# Tuning a minibinder against glycine cleavage system H protein

The target was the glycine cleavage system H protein of *Nitratidesulfovibrio vulgaris*.

Target sequence: MSIPADLLYTDTHEWVRIEGDEAVIGITQFAQEQLGDLTFVDLPAVGDTLATGQEMGSVESVKAASELYSPLAGTVSAVNDALSGAPELVNQSPYTDGWMVRVKLSATPEGLLSAADYEAVVAREAH

Starting binder: SPPPPIVDFTKPPESEAARRNQIATMERVVRRVARAVRAEKGDPDAPVSEAEFERALRRLRLALVAPLLLEEHRRMLQ

All structures and outcomes here were computed, and none was measured by experiment.

## Helix 1 and the binder's loops

The first design made the mutations R28->K + L62->M in the starting binder, which served as the template. R28, on helix 1, formed a salt bridge with target E67, while loop residue L62 grazed target T39 and S61. The variant was predicted to bind about equally well, and the template stayed. K28 bridged to target E55 and E67, and M62 remained peripheral. Keeping a positive charge beside these glutamates probably preserved the attraction.

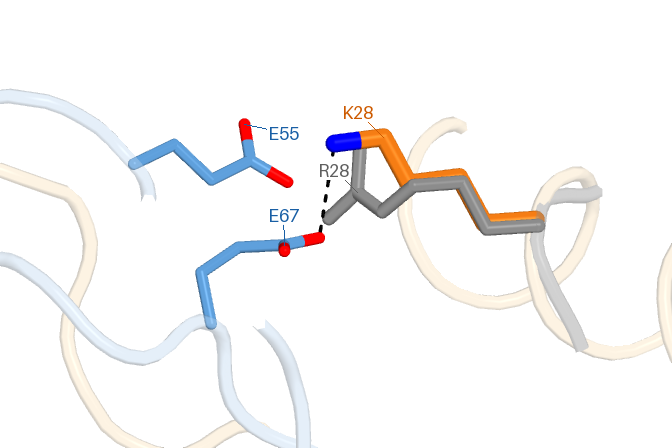
R28->K beside target E55 and E67, with the old side chain gray, the new one orange and target residues blue. Dashes in these pictures mark polar contacts in a single prediction; the text goes by what most predictions agree on, which may be fewer bonds.

Next came P5->K + L60->Y. P5, in the N-terminal loop, rested against target T12 and H13, its backbone hydrogen-bonded to S66; L60, on helix 2, brushed target T39. The change seemed to do nothing for predicted binding and was dropped. K5 gained a salt bridge to target E14 and hydrogen bonds to the backbone of T12 and E67, but left H13. Y60 still only brushed T39. Exposed polar contacts compete with water, which may explain their poor return.

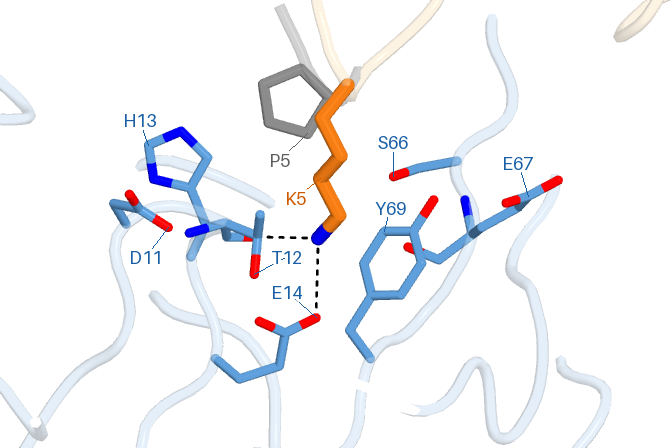
P5->K near target T12, H13, E14, S66 and E67.

L60->V + L64->E altered the same helix 2 position and a loop leucine that skimmed target V62 and K63. The pair was expected to lower affinity and was set aside. V60 stayed marginal and E64 made no lasting contact, although binder L62 settled against target V62. Valine's weak preference for helices or the loss of a hydrophobic side chain at 64 could have been responsible.

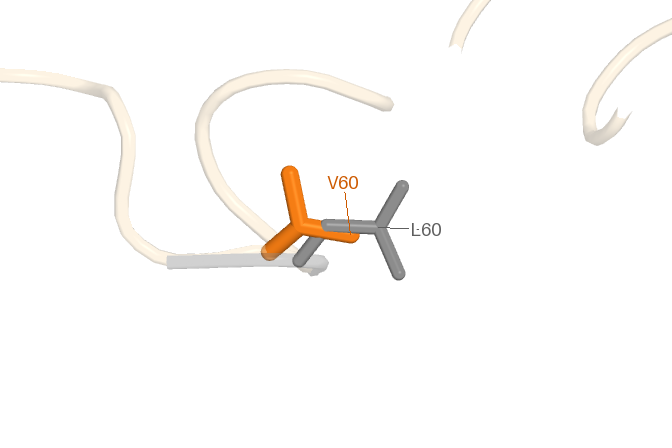
L60->V, with no target residue close enough to be drawn.

V7->T + F9->Y returned to the N-terminal loop. V7 and F9 made backbone-to-backbone hydrogen bonds with target A65 and K63 respectively, and F9 also lay against K63, A64 and A65. The template was predicted to remain much the better binder. Those hydrogen bonds survived, and binder T10 and L62 gained contacts, but Y9 lost touch with A65. A hydroxyl may suit this small nonpolar patch poorly, though T7 could have shared the blame.

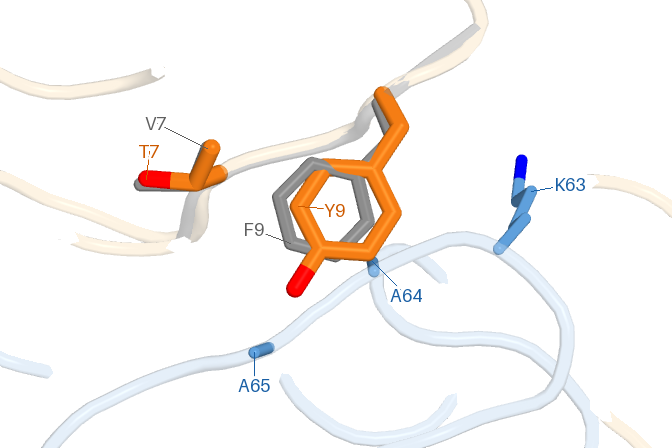
V7->T + F9->Y beside target K63, A64 and A65.

## The salt bridges

R28->Y + R61->I replaced the arginine paired with target E67 and a loop arginine that bridged to target D37 and leaned on T39. This variant probably bound far worse, according to the prediction, and was discarded. It could not be placed reliably on the target. Removing positive charges opposite acidic residues was a plausible cause, but neither mutation was tested alone.

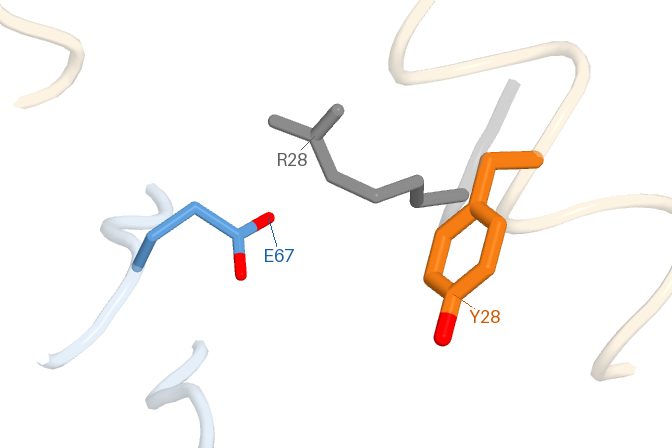
R28->Y laid onto the earlier design's pose, beside target E67.

In R32->L + L62->I, the helix 1 arginine had lain against target F40 and formed a salt bridge with E60, while L62 had only a glancing contact. The change seemed to hurt predicted binding badly and was not kept. No dependable binding geometry emerged. Leucine cannot pair with a carboxylate as arginine does, which suggested that R32 mattered, although I62 might also have disturbed its loop.

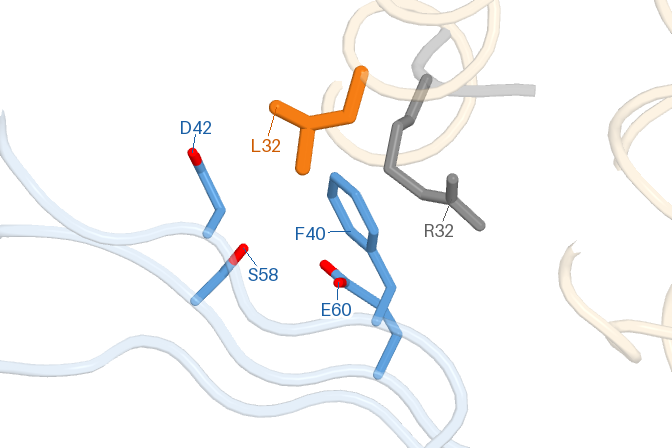
R32->L near target F40, D42, S58 and E60.

D8->K + R61->K changed the aspartate bridged to target K63 and the arginine bridged to target D37. These mutations were expected to reduce affinity sharply, so the template stood. The arrangement of the complex became uncertain. K61 retained its charge, whereas K8 faced another lysine, making repulsion the likelier explanation.

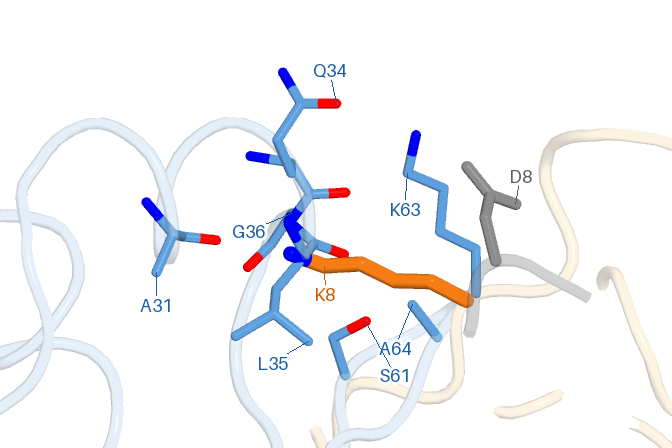
D8->K laid onto the earlier design's pose, with target Q34, K63 and A64 among its neighbors.

## Around position 60 and the N-terminal loop

The next design was L60->Q + H73->F. L60 lightly touched target T39, and H73, on helix 3, had no regular contact with the target. The variant was predicted to outperform the template and took its place. Q60 remained at the fringe and F73 did not engage the target, so the contacts did not explain the gain.

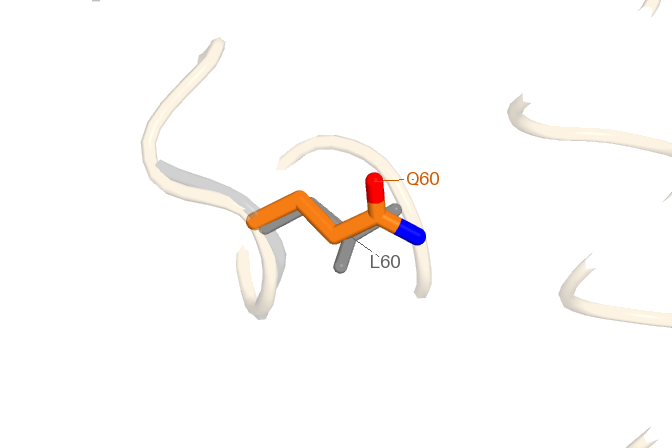
L60->Q, with no target residue near enough to show.

I6->L + R61->H followed. Binder I6 nestled against target A31, Q34 and L35, while R61 bridged to target D37 and contacted T39 and V62. The variant was computed to bind far worse and was abandoned. L6 lost A31, and H61 kept only T39. Leucine branches farther from the backbone than isoleucine and may have fitted this helical surface less well, though the lost salt bridge confounded the comparison.

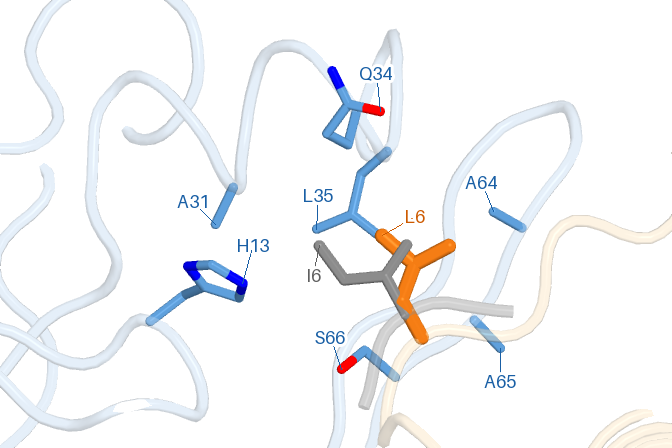
I6->L against target A31, Q34 and L35.

P5->I + R61->G replaced the proline, now resting on target T12, and that same arginine. The change seemed to help predicted binding, and it gave the new template. I5 covered both T12 and H13 of the target and kept the backbone hydrogen bond to S66, while G61 merely grazed T39 and V62. The bridge to D37 was therefore dispensable here. Better nonpolar packing at 5 or glycine's freedom in the loop may have contributed.

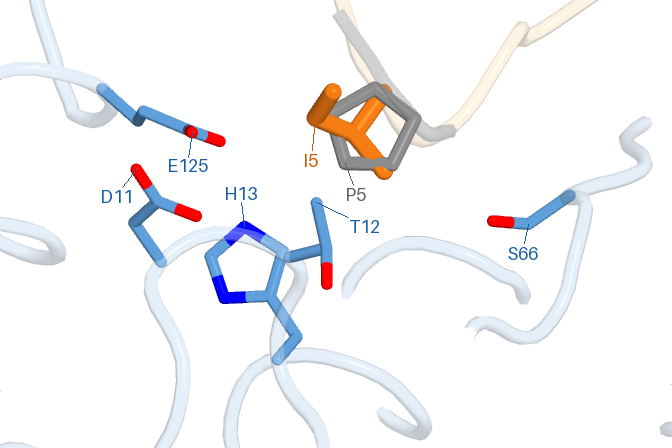
P5->I near target T12, H13 and S66.

F9->Y + L62->A revisited the phenylalanine lying along target K63 to A65 and shortened a leucine that skimmed target T39 and E60 to V62. A large drop in affinity was expected, and the pair was rejected. The modelling found no trustworthy placement. Y9 had now appeared in two poor designs with different partners, strengthening the suspicion that its hydroxyl was unwelcome.

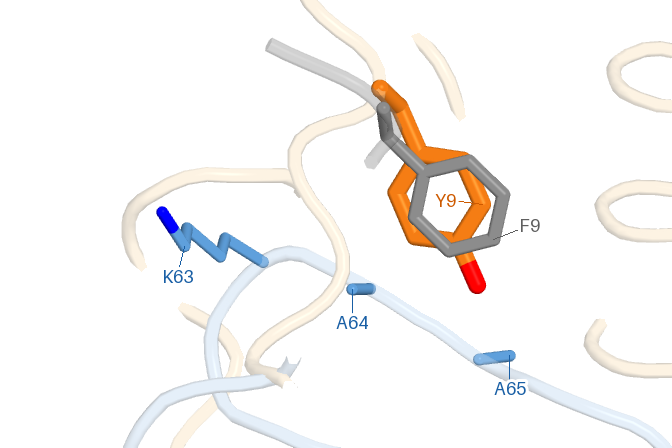
F9->Y laid onto the earlier design's pose, beside target K63, A64 and A65.

D8->R + V29->I altered the salt-bridge partner of target K63 and a helix 1 valine that touched target E60. The template was predicted to stay far ahead. Again the complex could not be modelled with confidence. As with K8, a positive charge facing K63 was a likely liability, although the larger I29 could also have interfered.

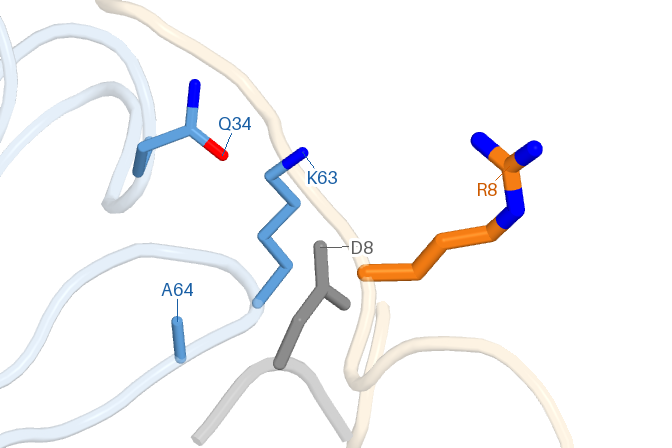
D8->R laid onto the earlier design's pose, near target Q34, K63 and A64.

## The helices and the N-terminal loop

N21->K + L77->Q changed residues on helices 1 and 3, neither of which had consistently touched the target. The variant probably bound better, by the prediction, and became the template. K21 formed a salt bridge with target E67, binder R28 added one with target E55, and Q77 stayed out of contact. Extra positive charge at this acidic patch was the likeliest reason, though the mutations were not separated.

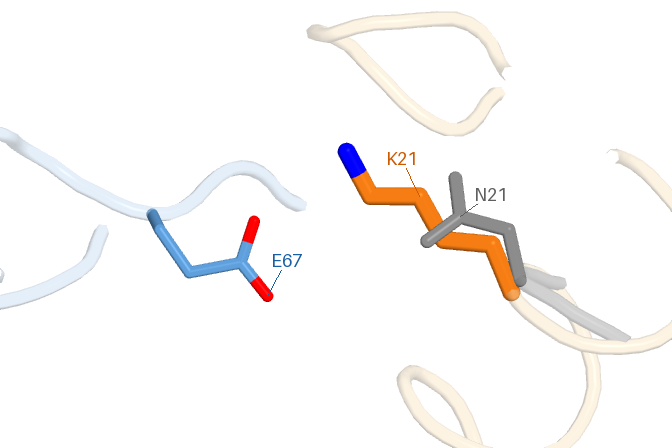
N21->K beside target E67.

I6->Y + V29->I enlarged the side chains facing target A31, Q34 and L35 and target E60, respectively. The change seemed to damage predicted binding severely and was left behind. Y6 hydrogen-bonded to target Q34 and reached S66 but lost A31, while I29 still touched E60. Binder R28 traded its E55 bridge for a hydrogen bond to target S58, and binder D8 and R32 lost packing against their partners. The added bulk may have shifted the whole interface.

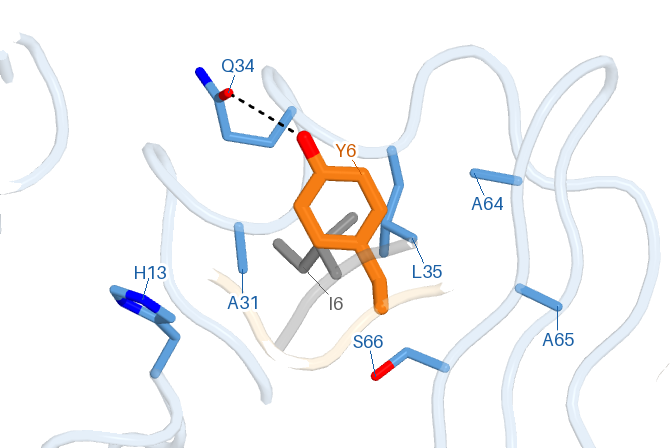
I6->Y near target A31, Q34, L35 and S66.

I5->R + S49->T replaced the isoleucine covering target T12 and H13 and a loop serine without stable target contact. The pair was expected to weaken binding and was not adopted. R5 hydrogen-bonded to target Y69 but left H13, and T49 remained uninvolved. Like lysine earlier, arginine gained polar contacts without a net benefit, suggesting that compact nonpolar packing suited this spot better.

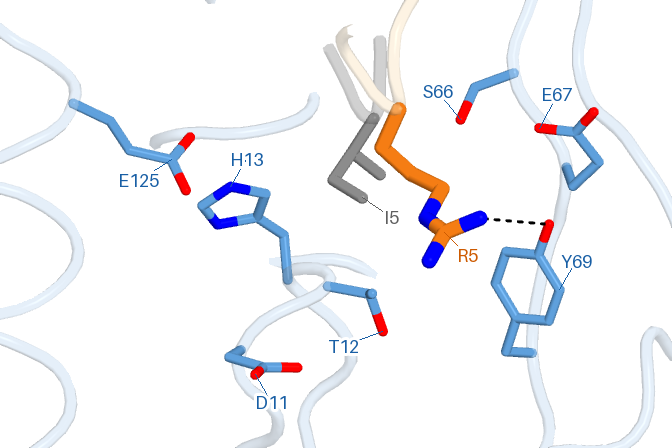
I5->R near target T12, H13, S66 and Y69.

I6->M + L64->I changed the isoleucine against target A31, Q34 and L35 and the leucine skimming target V62 and K63. The template was predicted to remain the better binder. M6 kept those contacts and extended to target H13 and S66, but binder I5 lost H13, and I64 grazed only V62. Methionine may have displaced its neighbor, so a wider reach need not have meant a better fit.

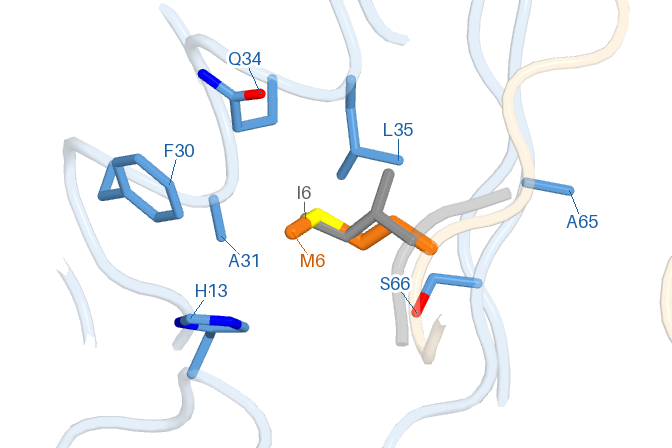
I6->M among target H13, A31, Q34, L35 and S66.

F9->L + V65->L replaced the ring lying along target K63 to A65 and a loop valine touching target K63. The variant was predicted to bind about equally well, leaving the template unchanged. L9 kept the backbone hydrogen bond but lost its packing, while L65 reached target V62 as well as K63, and binder T10 met K63. These gains may have offset the missing ring.

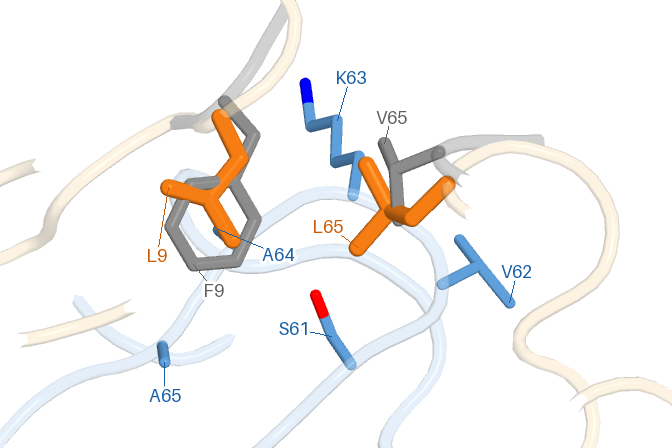
F9->L + V65->L beside target V62, K63, A64 and A65.

## The interface as a whole

The best design carried P5->I + N21->K + L60->Q + R61->G + H73->F + L77->Q. It was predicted to bind far better than the starting binder, with a confidently modelled interface.

Final binder: SPPPIIVDFTKPPESEAARRKQIATMERVVRRVARAVRAEKGDPDAPVSEAEFERALRRQGLALVAPLLLEEFRRMQQ

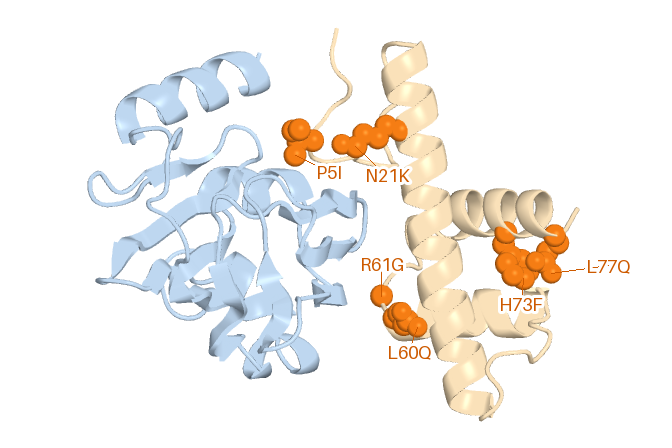
The final complex, with the target pale blue, the binder pale orange and side chains that differ from the start as orange spheres.

Because mutations came in pairs, individual preferences remained inferences. The predictions favored an N-terminal loop whose backbone at 5, 7 and 9 hydrogen-bonded to target S66, A65 and K63. Its preferred side chains were isoleucine at 5 against target T12 and H13, isoleucine at 6 against A31, Q34 and L35, aspartate at 8 opposite K63, and phenylalanine at 9, where leucine was tolerated alongside L65.

On helix 1, they favored positive charges at 21 and 28 facing target E67 and E55, a small valine at 29, and arginine at 32 against target F40 and E60. A nonpolar residue at binder position 65 supported target K63, while position 61 needed no salt bridge. The predictions argued against positive charge at 8, tyrosine at 9, replacing I6, enlarging V29, and removing the charge from R28 or R32.